The starting design was a 66-residue minibinder that laid two helices and their connecting loop against flavodoxin from Paraferrimonas.

Target sequence: MNRVTLVYGTVYGSAESVAESLEAYFIEQGLTTSLIEEATIDDITQLSPQEDLLIVITSTTGQGDLPETIYPLHQQLSEQFPLLNGLPFKVVALGDSSYTDSYCGAGQKMQTLLEELQGKPLSSMLAIDSLETMEPEQDALAWAQSFIEQRHDASVA

Starting binder sequence: SEARIRELEEQIAQINAQYRQLEPIGDHPPADPNSPEQQRARARYEELKARKRALKAELAEARRRQ

Folding the sequences together gives this model.
């Protein structure tokens, strides 16, 4: 894996901020990194399972709903159902656990769809709770640092 | 220069911090998506986003000159 593609869904910027923090981190680690505002299906289907990692960062709105900036991507993927052939992916979900029935629902929708499309999750969805943190960028970066450390240890071993 | 790059990065970070003031308004189910509060938040977000886009263009140019 040599390339990282970041896509995000946001209402007023928090998921965008998280995506930008991850972008800066992966660039610093020497990875080719793309951050795509309002991604389309072509941005996903052109990725190579051998070379690319897809990271999806999304907040949740309404009753577990995808923000408008990422809802069309989910709709296109659901309707066209392109098989991703083991494309590695990670979902980072922003949510508020006081909404117990819909907590991180947008992230869960993306996780479920990418698995149905035969994406290969790096790990379970990362759920970042706004009741637990005022700086979701730090939680996302902690995951990314751990991922890079594990990847390095595996290549050295 | 590295000082200019660092200054631009700080300005972008300040915009991202201002998003946090808006995010609780957008993350909760809106009772009325066209309420005055939602309209103000959307306008403020678009203003911040436009400023950030300009800063990111300057940052990309500053990095190319190094």
């Amino acid at each position: 894996m040599n390339r990282v593609t970041l896509v995000y869904g946001t209402v007023y910027g928090s998921a965008e901020s998280v995506a930008e923090s991850l972008e800066a981190y992966f660039i610093e680690q020497g990875l080719t990194t793309s951050l795509i505002e309002e991604a389309t299906i072509d941005d996903i289907t052109q990725l190579s399972p051998q070379e690319d990692l897809l990271i999806v960062i999304t907040s949740t709105t309404g009753q577990g709903d995808l923000p408008e900036t990422i809802y069309p991507l989910h709709q296109q993927l659901s309707e066209q159902f392109p098989l991703l052939n083991g494309l590695p992916f990670k979902v980072v979900a922003l949510g508020d656990s006081s909404y117990t029935d819909s907590y991180c629902g947008a992230g869960q929708k993306m996780q479920t769809l990418l698995e149905e499309l035969q994406g290969k999750p790096l790990s379970s969805m990362l759920a970042i709770d706004s009741l637990e943190t005022m700086e979701p960028e730090q939680d996302a970066l902690a995951w990314a640092q751990s991922f890079i450390e594990q990847r390095h240890d595996a290549s050295v071993a | 220069s590295e000082a200019r790059i660092r200054e631009l990065e700080e300005q972008i970070a300040q915009i991202n911090a201002q998003y946090r003031q808006l995010e609780p308004i957008g993350d909760h189910p809106p009772a009325d998506p066209n309420s005055p509060e939602q309209q103000r938040a959307r306008a403020r977000y678009e203003e911040l986003k436009a400023r950030k886009r300009a800063l990111k263009a300057e940052l990309a140019e500053a990095r190319r000159r190094q």

The binder's Tyr19, Leu22, Ile25, Ala41 and Tyr45 gathered around the target's Tyr12, in a surface loop. Nearby, binder Glu23 hydrogen-bonded to target Ser14, and the binder's loop rested on target Tyr99. Basic side chains met acidic ones: Arg20 on the first helix paired with target Glu137, while the second helix formed salt bridges with target Glu16, Glu20 and Glu37.

All structures and changes in binding described here were computed, and none was confirmed by measurement. Each candidate made one or more swaps in the working design, the best binder up to that point, and was judged against it.

The first candidate combined Glu23→Ile, Gln39→Glu and Tyr45→Leu. Glu23 had bonded to target Ser14, Gln39 had no lasting contact, and Tyr45 had lain against target Tyr12 and Gly13 while hydrogen-bonding to Glu16. Introduced into this binder, the swaps were a setback for predicted binding. The binder could no longer be placed reliably. Losing the bond to Ser14 or the aromatic ring may have mattered, but the effects could not be separated.

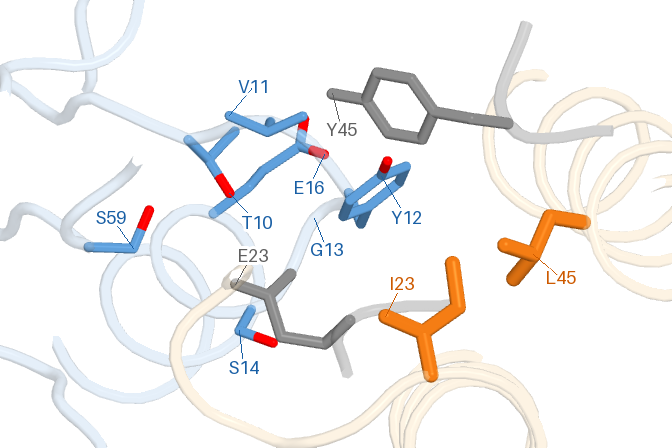
Glu23→Ile and Tyr45→Leu near target Tyr12, Gly13, Ser14 and Glu16, with old side chains gray, new ones orange and target residues blue. Only one of the repeated predictions is pictured each time, with dashes for its possible hydrogen bonds; the text goes by what most predictions agree on, which may be fewer bonds.

Tyr19→Ile replaced a first-helix ring that touched target Tyr12, Gly13 and Glu16 and hydrogen-bonded to that glutamate. With this swap, the modelled association seemed to deteriorate sharply. No dependable arrangement of the complex emerged. Isoleucine branches right beside the backbone, a shape that may fit poorly where this helix meets the target.

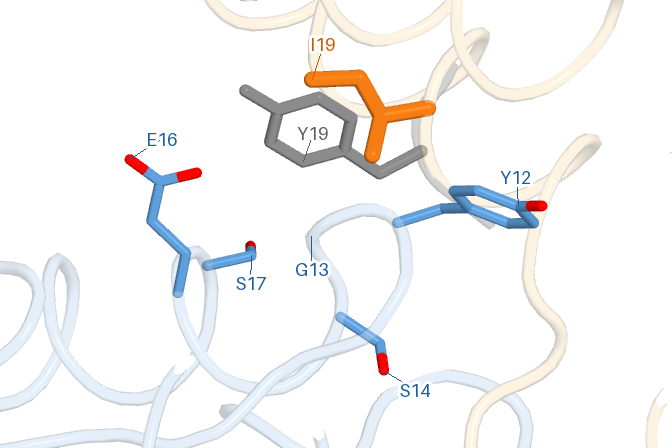
Tyr19→Ile beside target Tyr12, Gly13 and Glu16.

Gln38→Leu, in the second helix, changed a residue that hydrogen-bonded to target Tyr12. What the swap did was boost predicted binding, and this candidate became the working design. Leu38 only grazed Tyr12. Binder Asn16 gained a hydrogen bond to target Ser17, while binder Tyr19 lost its packing against target Glu16 and Tyr45 its bond to it. The glutamine's bond was apparently dispensable, and leucine, which favors helices, may have helped the binder settle.

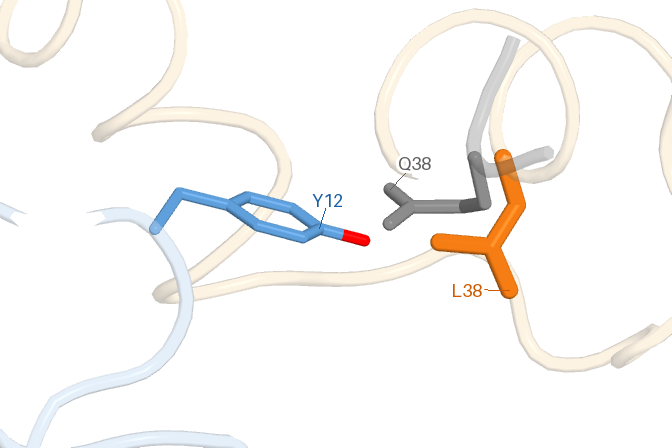
Gln38→Leu beside target Tyr12.

Arg20→Ile, Asp27→Gln and Lys52→Tyr came together. Arg20 had paired with target Glu137 and bonded to the backbone of Met134, Asp27 had shared a backbone hydrogen bond with target Gly62, and Lys52 had bridged target Glu16 and Glu20. In this binder, the combination was a large setback for computed binding. Its position on the target became uncertain. Removing positive charges that faced acidic residues was a plausible cause, though no single swap could be blamed.

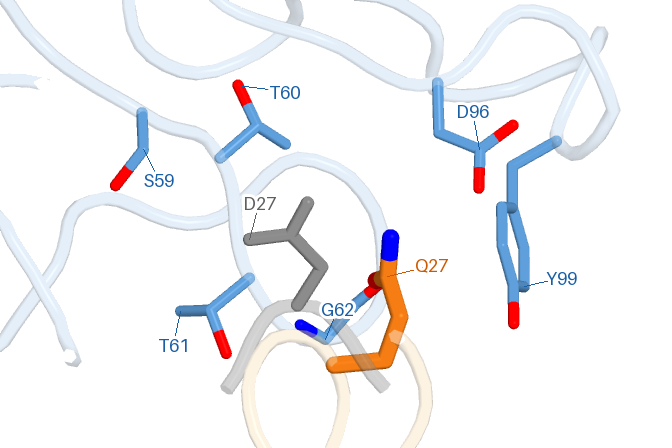
Asp27→Gln near target Thr61, Gly62, Asp96 and Tyr99.

Ser1→Asn altered the binder's amino terminus, which had no persistent contact with the target. With this swap, the predicted association seemed to hold. Asparagine found no partner either, as might be expected away from the interface, and the working design kept serine.

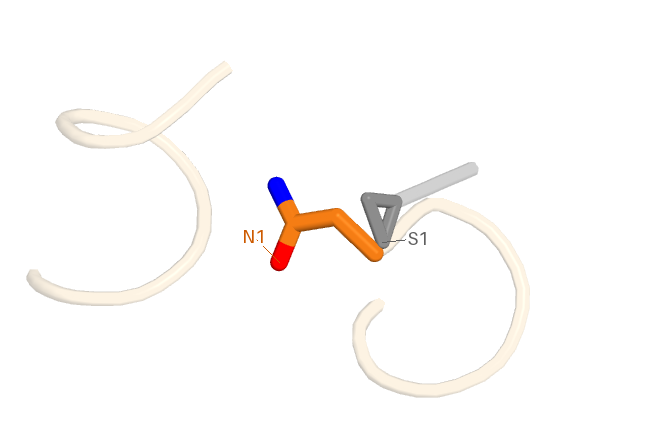
Ser1→Asn, with no target residue near enough to be drawn.

The next candidate carried Tyr19→Leu, Arg20→Ile and Glu23→Gly, all in the first helix. Tyr19 had contacted target Tyr12, Gly13 and Glu16, Arg20 had held target Met134 and Glu137, and Glu23 had by then only brushed target Ser14 and Ser130. What these swaps did was reduce predicted binding. Ile20 lay against target Ser14, Ser17 and Pro136, while Leu19 and Gly23 made only light contact. New hydrogen bonds formed elsewhere, but binder Ile25 lost its hold on target Tyr12 and binder Gly26 its bond to target Thr61. The missing salt bridge or a helix loosened by glycine could each have contributed.

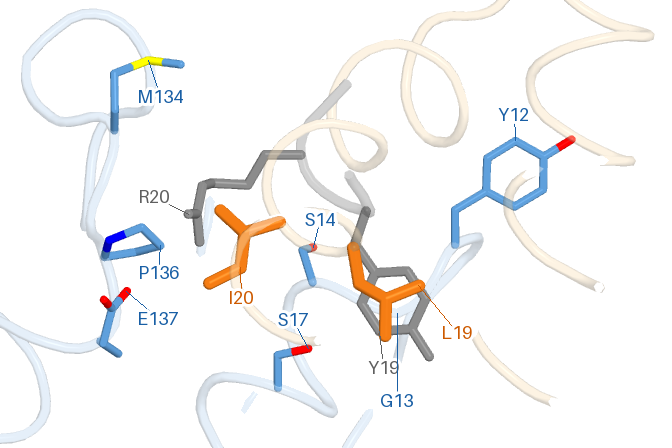
Arg20→Ile and Tyr19→Leu among target Tyr12, Ser14, Ser17, Met134, Pro136 and Glu137.

Lys52→Arg exchanged one positive side chain for another where the second helix formed salt bridges with target Glu16 and Glu20. Introduced into the working design, it was a severe setback for modelled binding. Arg52 kept only the bridge to Glu20, although binder Arg20 and Glu23 gained contacts. Lysine's compact charged tip may fit between the glutamates better than arginine's broad one, but the contacts hardly accounted for so large a loss.

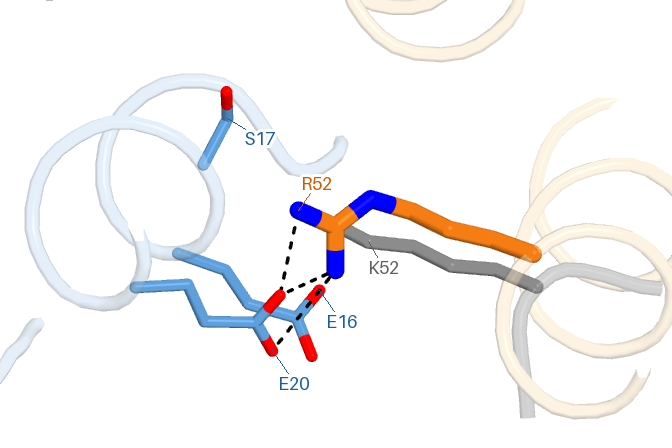
Lys52→Arg facing target Glu16, Ser17 and Glu20.

Tyr19→Ile was then tried in the design containing Leu38, where the tyrosine lay against target Tyr12 and Gly13 and bonded to Glu16. With this swap, the computed association seemed to deteriorate. Ile19 retained only Gly13. Binder Asn16, Arg42 and Tyr45 also lost contacts, while Asp27 and Lys49 gained some, suggesting that the branched side chain shifted how both helices sat.

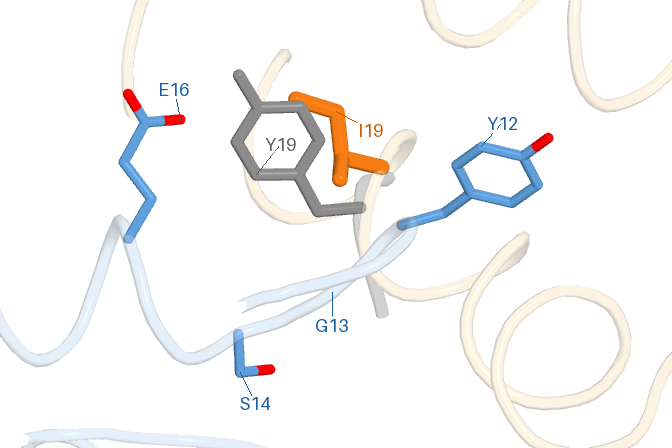
Tyr19→Ile near target Tyr12, Gly13, Ser14 and Glu16.

Tyr45→Leu, on its own, replaced the second-helix ring that covered target Tyr12 and Gly13. Its effect was to reduce predicted binding greatly, and the complex had no well-defined structure. Glycine leaves the target's backbone exposed, and a long, flat ring probably covers such a surface in a way that leucine cannot.

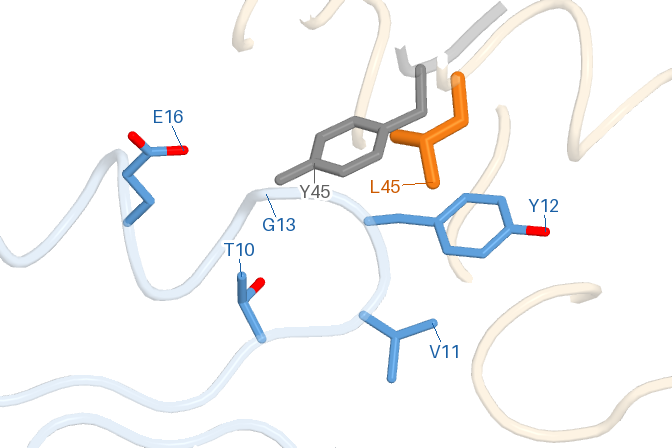
Tyr45→Leu beside target Val11, Tyr12 and Gly13.

Asp27→Gln was next made alone, at the end of the first helix, where the aspartate's backbone bonded to that of target Gly62. Introduced into this binder, it was an improvement for predicted binding and joined Leu38 in the working design. Gln27 preserved that bond, settled against target Gly95 and hydrogen-bonded to the backbone of Asp96. Binder Glu23 regained its bond to target Ser14 and binder Tyr45 reached target Val11, though binder Lys49 let go of target Glu37. A longer, neutral amide probably suited the surroundings of Asp96 better than a negative charge. Its earlier companions at positions 20 and 52 had apparently masked a useful swap.

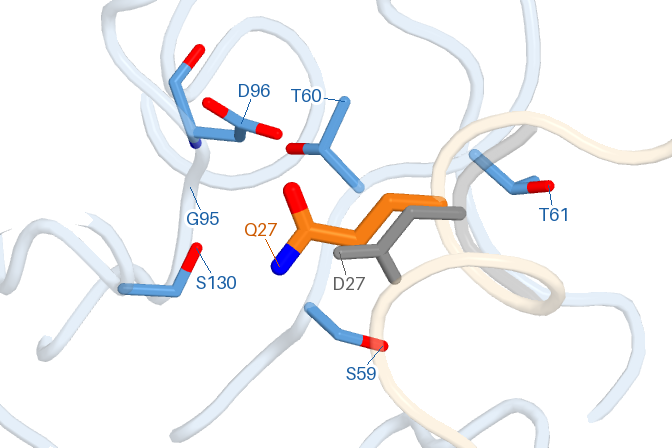
Asp27→Gln beside target Thr61, Gly95 and Asp96.

Arg42→Lys changed a second-helix residue that leaned on target Tyr12. With lysine there, the modelled association seemed to hold, and the swap was not carried forward. Lys42 made the same contact, presumably because either side chain can lay its hydrocarbon stem along a ring.

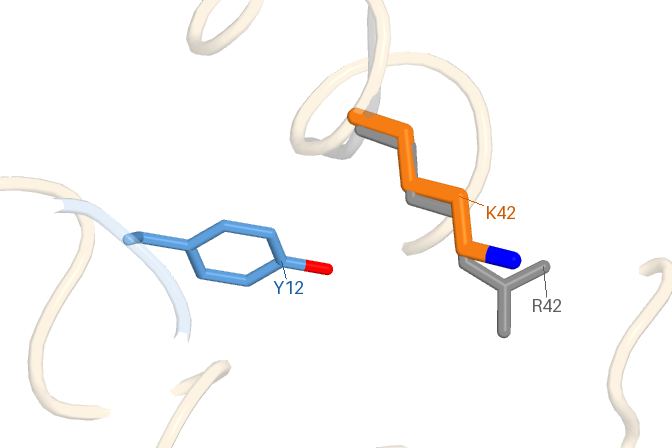
Arg42→Lys next to target Tyr12.

Tyr19→Leu followed as a single swap. The tyrosine still rested on target Tyr12 and Gly13 but no longer bonded to Glu16. What the swap did, basically, was leave predicted binding as it was, so tyrosine stayed. Leu19 just skimmed Tyr12, and binder Tyr45 lost touch with target Val11. The ring thus appeared dispensable in this design, and isoleucine's trouble more likely lay in its shape, since leucine branches farther from the backbone.

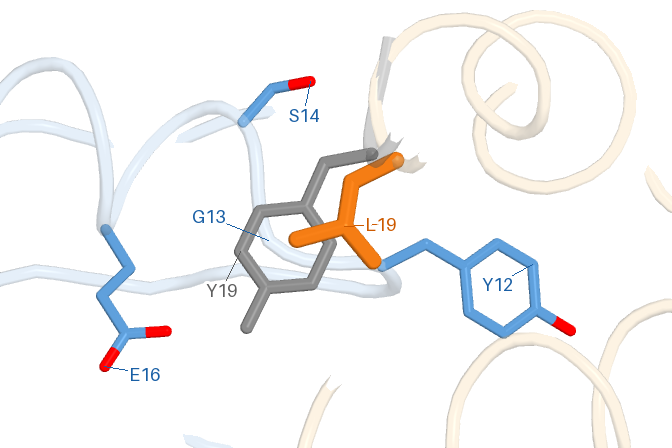
Tyr19→Leu beside target Tyr12 and Gly13.

Glu23→Arg reversed the charge of the residue hydrogen-bonded to target Ser14. In this binder, it was a major setback for expected binding. No trustworthy placement on the target was found. A carboxylate can accept a hydrogen bond from serine, whereas arginine is a bulkier donor and probably could not fill the same site.

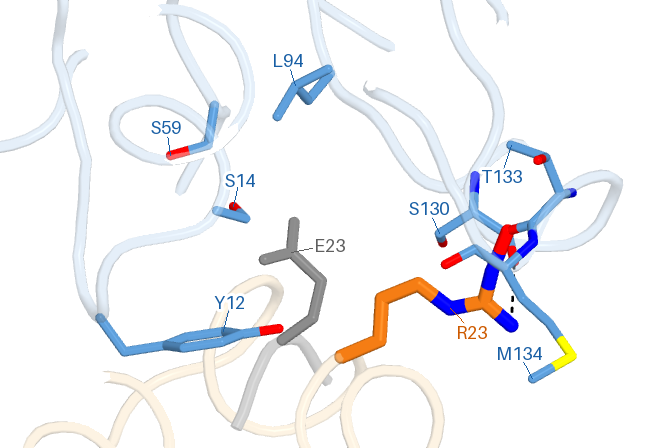
Glu23→Arg among target Ser14, Ser59, Ser130 and Met134.

Pro29→Glu altered the binder's loop, where proline lightly touched target Thr61 and Gly62. With this swap, the predicted association seemed to deteriorate markedly. Glu29 hydrogen-bonded to target Gln63 and binder His28 to target Tyr99, but binder Gln27 lost its backbone bond to target Gly62. Proline's rigidity may have held the loop in a shape worth more than the new bonds.

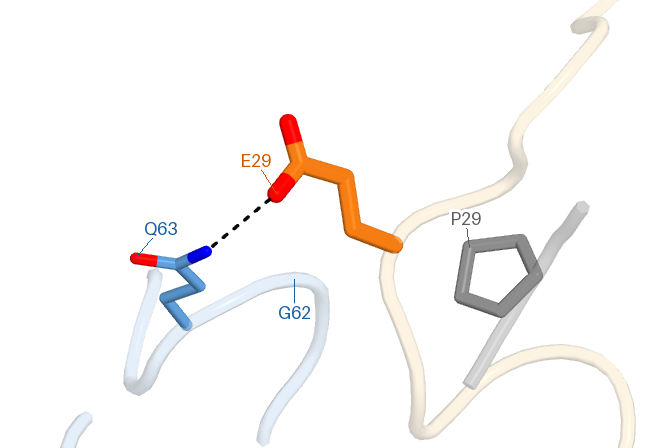
Pro29→Glu near target Gly62 and Gln63, with the old binder laid onto the new pose.

Tyr19→Met, Ile25→Leu and Arg42→His replaced residues that all pressed against target Tyr12, with Tyr19 also meeting Gly13. What they did together was boost computed binding, and all three entered the working design. Each new side chain touched Tyr12 only lightly, and binder Lys49 recovered its salt bridge with target Glu37. Methionine and leucine both suit helices, which may have helped, but the contacts did not clearly explain the gain, and no one swap could be credited.

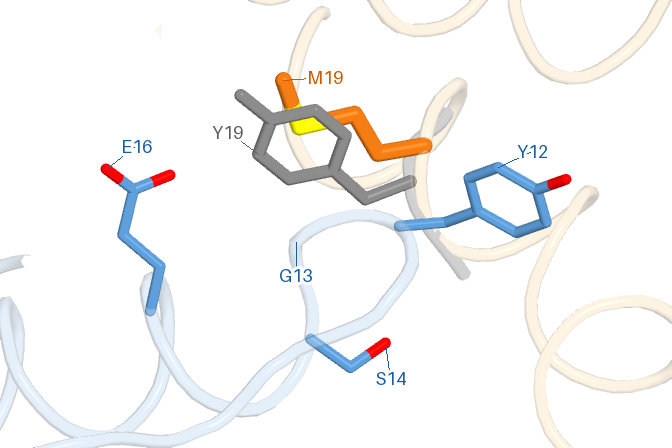
Tyr19→Met beside target Tyr12 and Gly13.

Another candidate combined Leu22→Ile, Glu23→Arg and Pro29→Phe. Leu22 had sat against target Tyr12, Glu23 had bonded to target Ser14, and Pro29 had grazed target Thr61 and Gly62. Introduced together, the swaps were a large setback for predicted binding. The binder's placement was again unresolved. Arg23 had done similar harm alone and may have been enough here, leaving the other swaps unjudged.

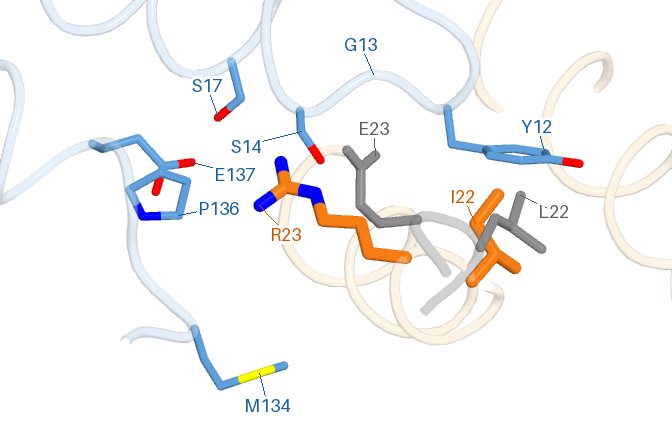
Glu23→Arg and Leu22→Ile near target Tyr12, Ser14 and Met134.

The best design overall therefore carried Tyr19→Met, Ile25→Leu, Asp27→Gln, Gln38→Leu and Arg42→His. It was predicted to bind far better than the starting design, with a confidently modelled interface.

Final binder sequence: SEARIRELEEQIAQINAQMRQLEPLGQHPPADPNSPELQRAHARYEELKARKRALKAELAEARRRQ

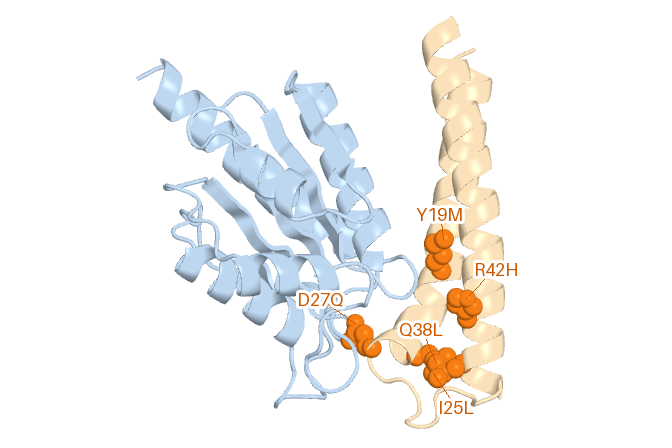
The whole final complex, with the target pale blue, the binder pale orange and side chains that differ from the start as orange spheres.

The predictions favored a binder that enclosed target Tyr12 with Leu22, Ala41 and an aromatic Tyr45, the ring also covering target Gly13. Around this core, light contact sufficed: leucine was preferred to glutamine at binder position 38, position 19 accepted leucine or, in combination, methionine, and position 42 tolerated change. Toward the target's other loops, they favored Glu23 bonded to target Ser14, a neutral Gln27 reaching target Gly95 and Asp96, and Pro29 beside the backbone bonds to target Thr61 and Gly62. Binder Asn16 and His28 met target Ser17 and Tyr99 but were never varied. The target's glutamates were matched by positive side chains, with Lys52 between Glu16 and Glu20, Lys56 at Glu20, Lys49 at Glu37 and Arg20 at Glu137. The binder swaps that the predictions most clearly disfavored were isoleucine at 19, arginine at 23, glutamate at 29, leucine at 45 and, despite its conserved charge, arginine at 52.